# Editing a minibinder against a non-specific lipid-transfer protein

Target, a non-specific lipid-transfer protein from Phaseoleae: MKRVSTFIVLLLTAAAMKPANGFSCVEAKLSLLACLPFLTSSQESPSSACCNAVSNVRASAPTKPELREACQCLTAAVGEFPNLDKDRAIQLPELCNVDVGFPLTKDIDCNTISL

Starting binder, 85 residues: DPLVEEFNRLAKRRAETVEIVVEEGLMSREIAQMIADIALLVQRAREIIREGMETPEARIRVSFLNGAIAKDLEKLQERVREKLQ

A model of the two together, with the target as the first chain:
């Protein structure tokens, strides 16, 4: 009787349209999947797919407010996944030749990214 | 497989939460966005599970996605509880 109809599901998935620019935390988490083998030490270096994902996430946060939002999103995701090597996470943008615009540390405070 | 079992529990919790949102008339732009974001994570995890859970990469990715789904679903459920008050 009470079902989530296919029509309702389709409407909800259409509402999840990705913005052409701007930062999306869910998209960043999905992109991070390509980096997990490196970040969990299963691979010794980030794959090309991982580095493309890092570059795309950085490009999606061109303003300081978006960069702060990205920092908050990814820091939370890292903190919830205990198998992730924080040293590798810090090195990842440099290994992929992506400039994040602020120094990365294990104790990063996203609030230091000035608005 | 405990990763698949966890995923199934999370997907069921999401479906039940969506039913409450619809039945109680709680849909808003904010809640719709939260539901849609969780749906993307669930869809990706389901795809990986369908392809097979034999590789370490698949298992790591599903483990990560289960954590992300659980966290975002907790936020959605808290928001729903606030609106029911």
């Amino acid at each position: 009787m009470k079902r989530v109809s296919t029509f309702i599901v389709l409407l909800l998935t259409a509402a999840a349209m990705k913005p052409a620019n701007g930062f999306s935390c869910v998209e960043a988490k999905l992109s991070l999947l390509a980096c997990l083998p490196f970040l969990t030490s299963s691979q010794e270096s980030p794959s090309s797919a991982c580095c493309n994902a890092v570059s795309n996430v950085r490009a999606s946060a061109p303003t300081k407010p978006e960069l702060r939002e990205a920092c908050q999103c990814l820091t939370a995701a890292v903190g919830e996944f205990p198998n992730l090597d924080k040293d590798r996470a810090i090195q990842l943008p440099e290994l992929c030749n992506v400039d994040v615009g602020f120094p990365l540390t294990k104790d990063i405070d996203c609030n230091t990214i000035s608005l | 497989d405990p990763l698949v079992e966890e995923f199934n529990r999370l997907a069921k919790r999401r479906a039940e939460t969506v039913e409450i949102v619809v039945e109680e008339g709680l849909m808003s732009r904010e809640i719709a966005q939260m539901i849609a974001d969780i749906a993307l994570l669930v869809q990706r995890a389901r795809e990986i599970i369908r392809e097979g859970m034999e590789t370490p990469e698949a298992r790591i990715r599903v483990s990560f996605l289960n954590g992300a789904i659980a966290k975002d679903l907790e936020k959605l459920q808290e928001r729903v509880r606030e609106k029911l008050q």

The site is a largely helical, hydrophobic face of the target that includes V26, L30, L33, L36, P37 and F81, along with the charged K29 and E80. The binder's helix 2 lies against target V26 and L30, while its helix 3 covers the stretch around target L33, L36 and F81. All structures here are modelled, and every binding outcome is a prediction drawn from them, not a measurement.

Each step edits the working design, meaning the best design so far.

## Step 1: D37F/I48E

Both edits sit in binder helix 2, where D37 rests against target V26 and I48 has no lasting target contact. Computed binding goes down sharply, and the starting binder remains the working design.

The variant cannot be placed reliably on the target. A ring may be too bulky at position 37, or a charge at 48 may disturb the binder's own packing.

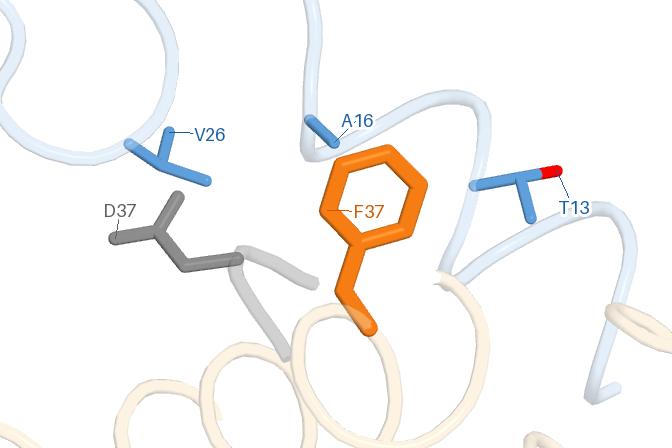
D37F overlaid on the earlier pose, with the old side chain gray, the new one orange, and target T13, A16 and V26 blue. Only one of the repeated predictions is pictured each time, with dashes for its possible hydrogen bonds; the text follows the consensus of the predictions, so the two can differ.

## Step 2: E23K/A36G/R61K

Binder R61, in helix 3, hydrogen-bonds to the backbone of target L33 and lies against L33 and L36. Binder E23 (helix 1) and A36 (helix 2) make no consistent target contact. The set brings computed binding far down and is dropped.

No dependable pose emerges. Lysine may not reproduce arginine's hydrogen-bond geometry, and glycine may loosen helix 2, but the effects cannot be separated.

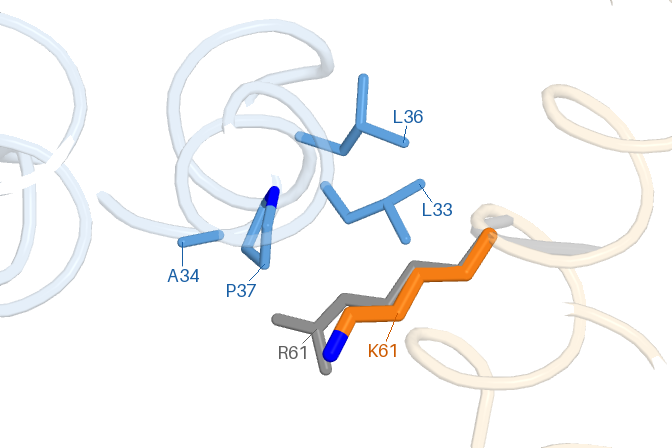
R61K overlaid on the earlier pose, with target L33, A34, L36 and P37.

## Step 3: A36R

Binder A36, a small helix 2 residue without a stable target contact, becomes arginine. Computed binding goes up, and A36R enters the working design.

R36 finds no steady partner either. The pose shifts and binder E57 leaves target P37, so the contacts do not explain the gain.

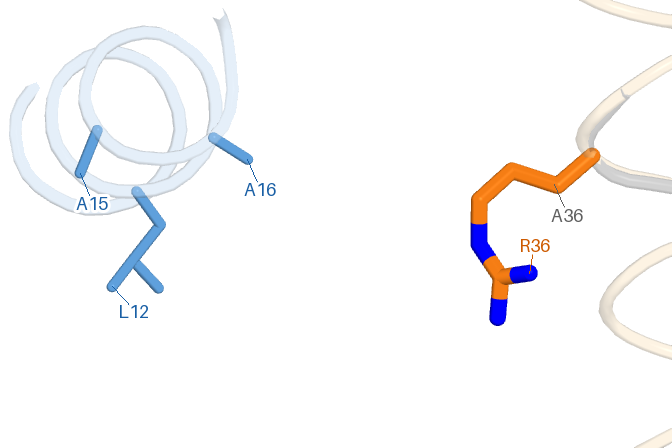
A36R with target L12, A15 and A16.

## Step 4: F64L/L65M/D72Y

In binder helix 3, F64 touches target K29, L33, L36 and F81, binder L65 meets target L33, and binder D72 grazes target K29. Computed binding falls steeply, so none of the edits is kept.

The model finds no trustworthy placement. Losing a broad ring from the hydrophobic patch is a plausible cause, although the other edits may contribute.

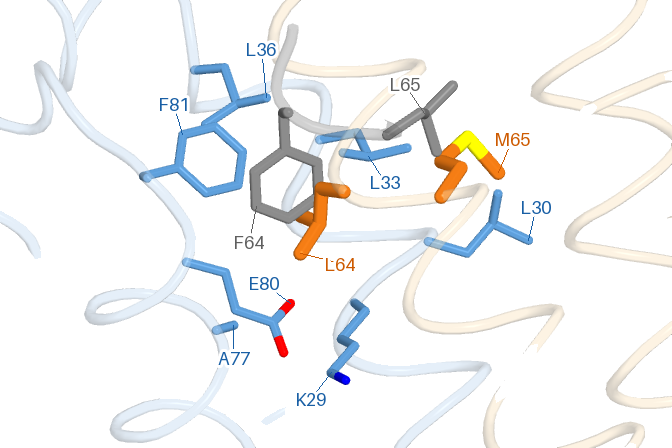
F64L/L65M with target K29, L30, L33, L36, A77, E80 and F81.

## Step 5: D37Y/R44V/R61V

Binder D37 contacts target V26, and binder R44, also in helix 2, lies across target L30 and L33. Binder R61 touches target L33 and L36 and bonds to the L33 backbone. The result is a large drop in computed binding, and the working design stands.

The pose is unresolved. Valine probably lacks the reach of either arginine, and its side chain cannot donate a hydrogen bond.

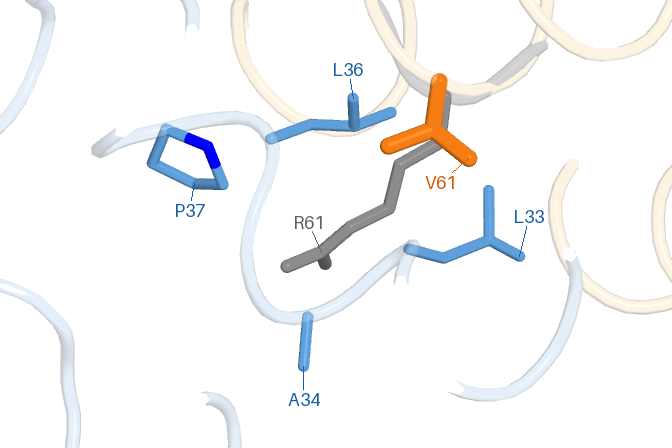
R61V superimposed on the earlier pose, with target L33, A34, L36 and P37.

## Step 6: F64I/D72P

This pair replaces binder F64, which covers target K29, L33, L36 and F81, and binder D72, which just reaches target K29. Computed binding goes down heavily, and both edits are discarded.

No reliable complex forms in the model. Isoleucine lacks the ring's flat surface, and proline tends to break helices, so either could be responsible.

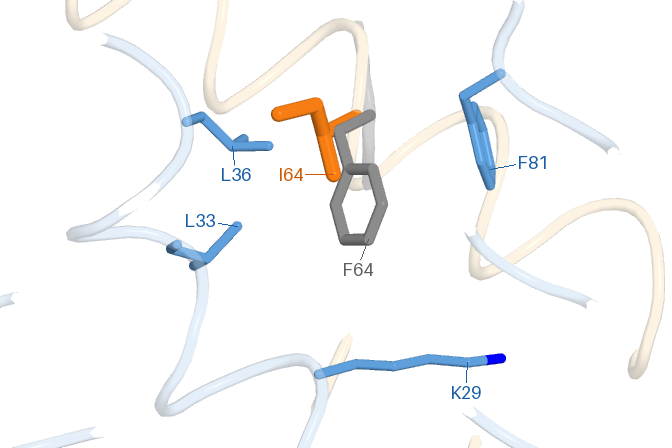
F64I overlaid on the earlier pose, with target K29, L33, L36 and F81.

## Step 7: D37Y/R61Y

Tyrosines replace binder D37, on target V26, and binder R61, which bonds to target L33 and touches L36. Computed binding ends up far lower, and the pair is set aside.

The binder's placement is uncertain. Rigid rings may fit poorly at one or both positions, even though tyrosine can donate a hydrogen bond.

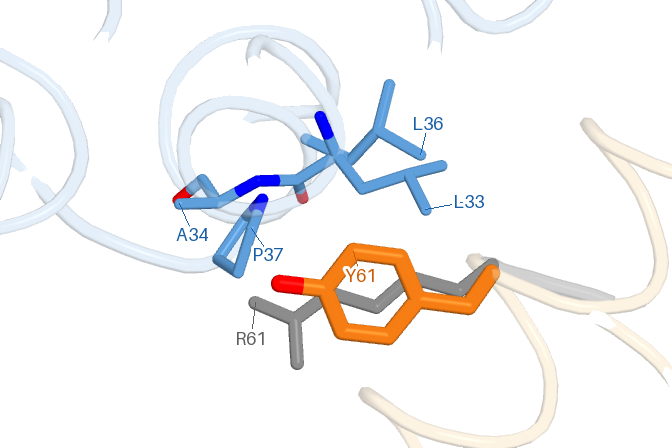
R61Y superimposed on the earlier pose, with target L33, A34, L36 and P37.

## Step 8: D37E

Binder D37, against target V26, grows by one methylene and keeps its charge. Computed binding is about level, and the working design retains D37.

E37 still touches target V26. Binder L40 loses its contact with that valine, while binder E57 regains target P37. The position seems to tolerate either acid.

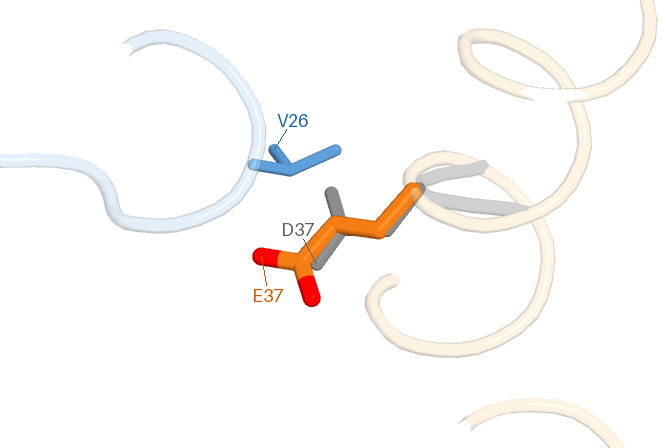
D37E and target V26, with the old binder overlaid on the new pose.

## Step 9: F64Q

Glutamine replaces binder F64, the ring lying on target K29, L33, L36 and F81. This single edit sends computed binding far down and is not kept.

No credible pose remains. With nothing else changed, the loss belongs to position 64, where a polar amide is probably a poor match for the target's leucines and phenylalanine.

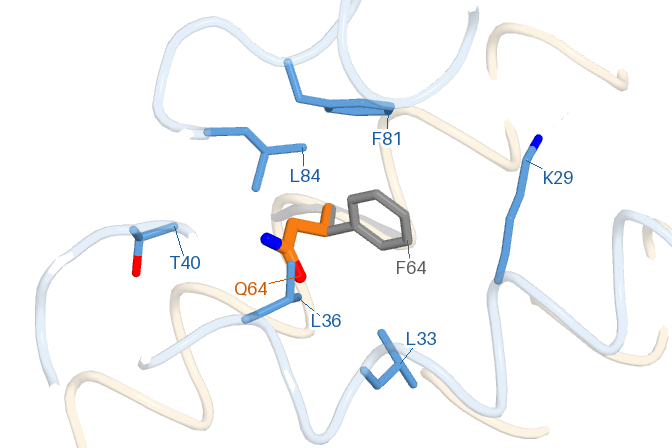
F64Q overlaid on the earlier pose, with target K29, L33, L36, T40, F81 and L84.

## Step 10: R44Y

Binder R44 spans target L30 and L33 from helix 2. With tyrosine there, computed binding goes down, so R44 stays.

Y44 keeps target L30 but misses L33. Arginine's long aliphatic stem can act as a hydrophobic surface, and it likely follows the two leucines better than a stiff ring does.

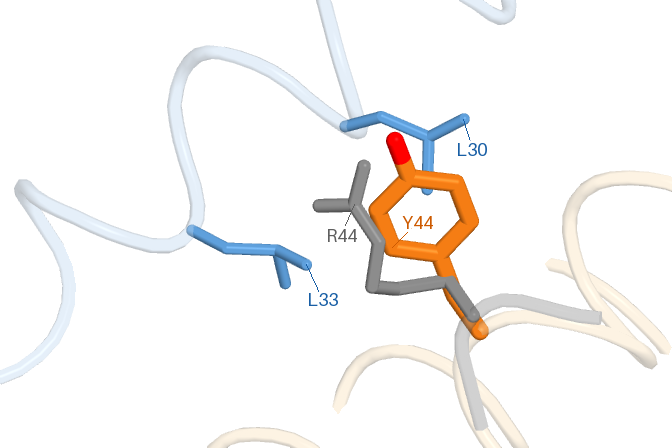
R44Y with target L30 and L33.

## Step 11: V22Q/R61Q

Binder V22, in helix 1, has no regular target partner. Binder R61 bonds to the target L33 backbone and leans on L33 and L36. Computed binding rises, and both edits join A36R in the working design.

Q61 preserves the hydrogen bond and both leucine contacts, binder E57 returns to target P37, and binder Q22 stays unengaged. Position 61 evidently needs no positive charge. A suitably placed donor may be what counts, though the gain cannot be assigned to either edit alone.

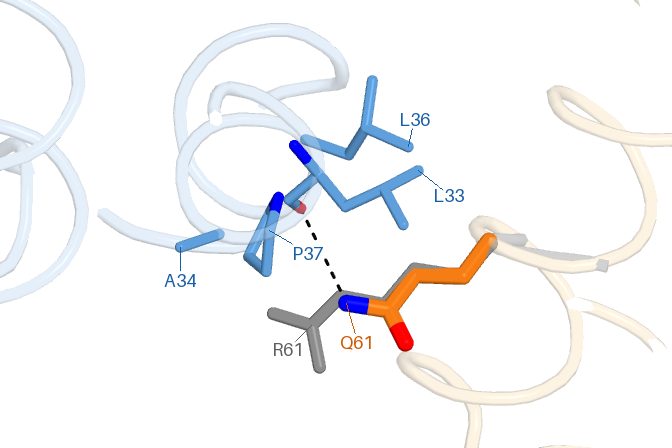
R61Q with target L33, A34, L36 and P37.

## Step 12: E57H/F64Q

In helix 3, binder E57 touches target P37, and binder F64 sits on target K29, L33, L36 and F81. Computed binding drops a long way, and neither edit is carried forward.

The variant has no settled pose. F64Q did the same alone in step 9, so it probably suffices here, and little can be learned about H57.

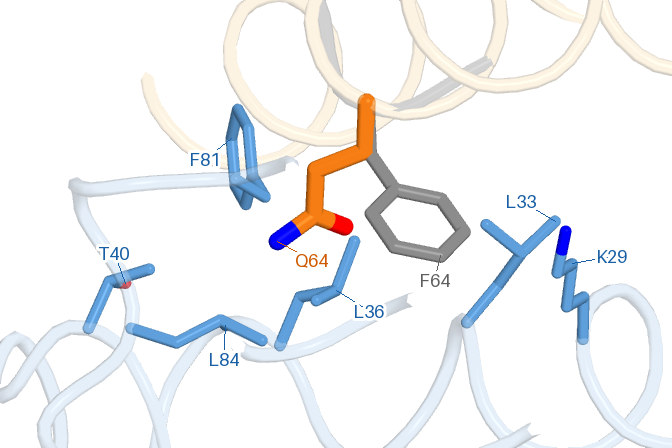
F64Q superimposed on the earlier pose, with target K29, L33, L36, T40, F81 and L84.

## Step 13: L65K

Binder L65, which meets target L33 from helix 3, becomes lysine. Computed binding goes down sharply, and the leucine is retained.

The model can no longer position the binder with confidence. Burying a charge against target L33 is likely costly, and nearby target K29 may add repulsion.

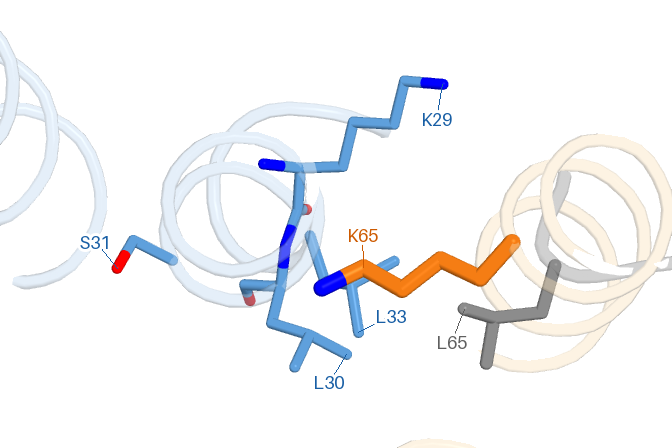
L65K overlaid on the earlier pose, with target K29, L30, S31 and L33.

## Step 14: L40Q/S63F/A68W

Binder L40, in helix 2, touches target V26. In helix 3, binder S63 touches target F81, and binder A68 only brushes target K29. Computed binding goes up, and the working design takes all three edits.

Q40 and F63 keep their predecessors' partners. W68 spreads over target K29, L33, A77 and F81 and hydrogen-bonds to the A77 backbone. Binder F64 trades target K29 and L33 for T40 and L84. The indole appears to fill space that alanine left open, which may account for the gain, but no variant isolates it.

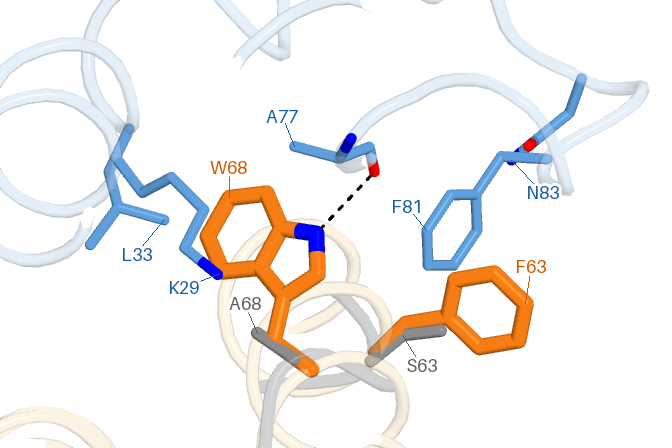
S63F/A68W with target K29, L33, A77, F81 and N83.

## Step 15: I60F

Phenylalanine replaces binder I60, a helix 3 residue resting on target T40. A large fall in computed binding follows, so I60 stays.

F60 also touches target T40, and the contacts alone do not explain the loss. The ring may be too large or the wrong shape for this spot.

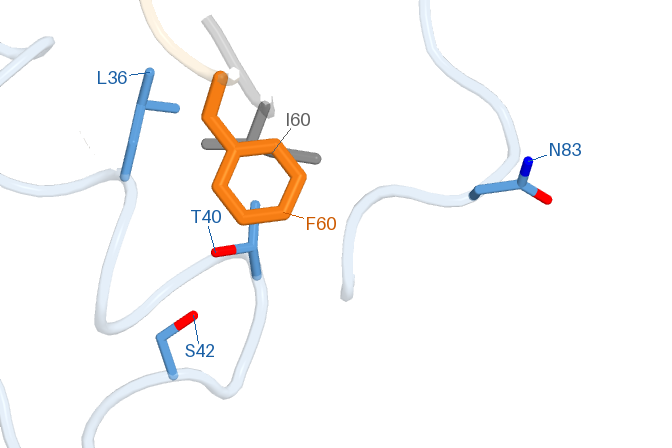
I60F with target L36, T40, S42 and N83.

## Step 16: L41I/F63D/W68R

Binder L41, in helix 2, lies on target V26 and L30, and binder F63 on target F81. Binder W68 covers target K29, L33, A77 and F81 and bonds to the A77 backbone. Computed binding goes far down, and the set is rejected.

I41 only skims its partners, and D63 disengages. R68 forms a salt bridge with target E80 but sits near the like-charged K29. Binder F64 regains target L33 while losing T40 and L84. The salt bridge apparently cannot repay so much lost packing.

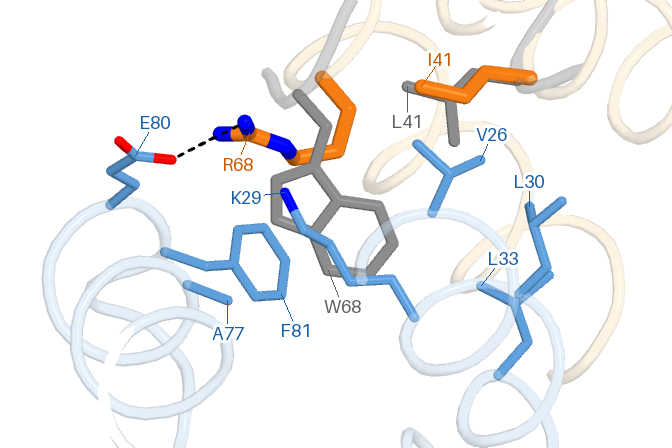
L41I/W68R with target V26, K29, L30, L33, A77, E80 and F81.

## Step 17: D37Q/E57K/Q61L

Binder D37 and E57 touch target V26 and P37 respectively, while binder Q61 lies on target L33 and bonds to its backbone. Together the edits lower computed binding greatly, leaving the working design unchanged.

Q37 holds on to target V26, but K57 loses target P37, and L61 touches target L33 without the hydrogen bond. That missing bond is a likely contributor, as is the charge reversal at 57.

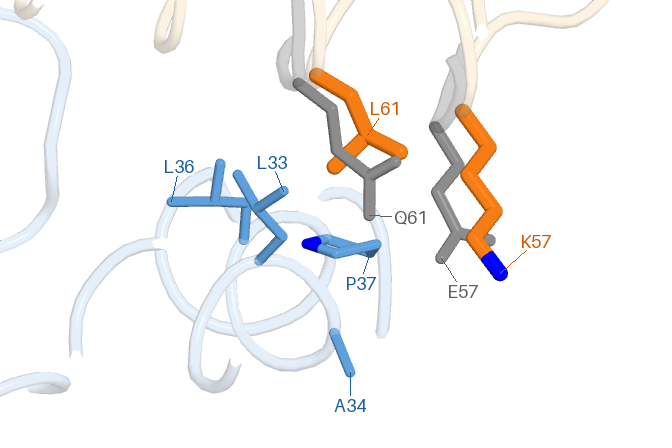
E57K/Q61L with target L33, A34, L36 and P37.

## Step 18: F64M/W68D

Binder F64 contacts target L36, T40, F81 and L84. Binder W68 contacts target K29, L33, A77 and F81, with its bond to the A77 backbone. Computed binding plunges, and both aromatics stay in the working design.

No convincing pose is found. Removing both rings probably strips the hydrophobic centre from the interface, and aspartate cannot replace the indole as a donor.

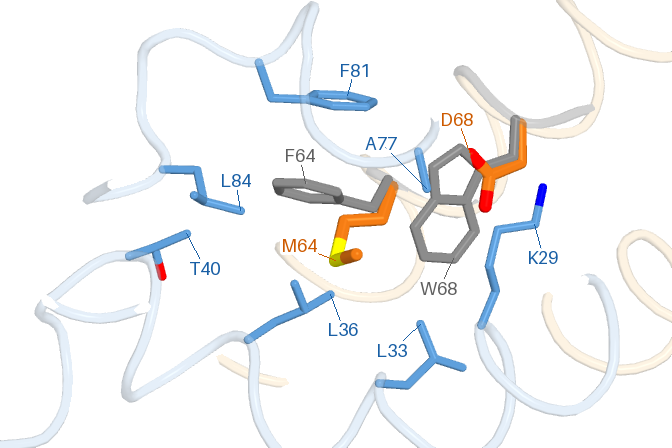
F64M/W68D overlaid on the earlier pose, with target K29, L33, L36, T40, A77, F81 and L84.

## Step 19: L41V/I60M/F64L

Binder L41 meets target V26 and L30, binder I60 meets target T40, and binder F64 meets target L36, T40, F81 and L84. Computed binding goes down by a wide margin, and the edits are dropped.

V41 merely grazes target V26, M60 moves to target L36, and L64 keeps only target L36 and F81. Binder W68 shifts toward target V26 and L30, losing L33, A77 and its hydrogen bond. Every new residue is hydrophobic, which suggests that size and shape matter as well.

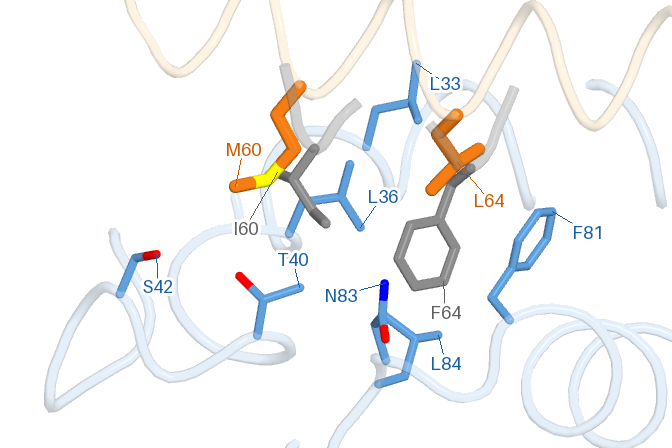
I60M/F64L with target L33, L36, T40, S42, F81, N83 and L84.

## The final design: V22Q/A36R/L40Q/R61Q/S63F/A68W

The best design overall comes from step 14 and includes the edits from steps 3 and 11. Its computed binding is far above that of the start, and its interface is predicted with confidence.

Final sequence: DPLVEEFNRLAKRRAETVEIVQEEGLMSREIAQMIRDIAQLVQRAREIIREGMETPEARIQVFFLNGWIAKDLEKLQERVREKLQ

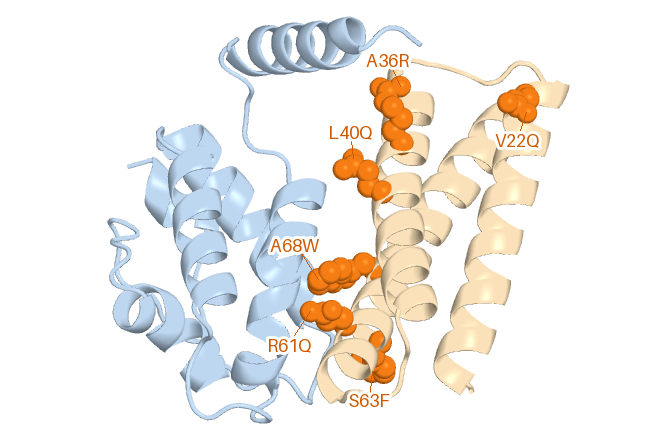
The whole final complex, with the target pale blue, the binder pale orange, and side chains that differ from the start as orange spheres.

## What this target wants from a binder

The predictions favor an aromatic cluster on binder helix 3, with F63, F64 and W68 gathered around target F81. The case is clearest for F64: glutamine alone is very costly, and aliphatic replacements, tried only in combination, all fare poorly. Beside the cluster, the models prefer leucine to lysine at binder position 65 and isoleucine to phenylalanine at 60.

They also favor donors that reach the target's backbone, namely binder Q61 to target L33 and binder W68 to target A77. Arginine also makes the bond at 61, whereas the variants carrying lysine, tyrosine, valine or leucine there all lose computed binding, each alongside other edits.

On helix 2, the favored design covers target V26 and L30 with binder L41 and the long R44, and position 37 accepts either acid. Binder R36 helps for reasons the contacts do not reveal. The predictions argue against placing charges on the hydrophobic patch, shrinking the side chains that cover it, and assuming that any larger ring will pack better.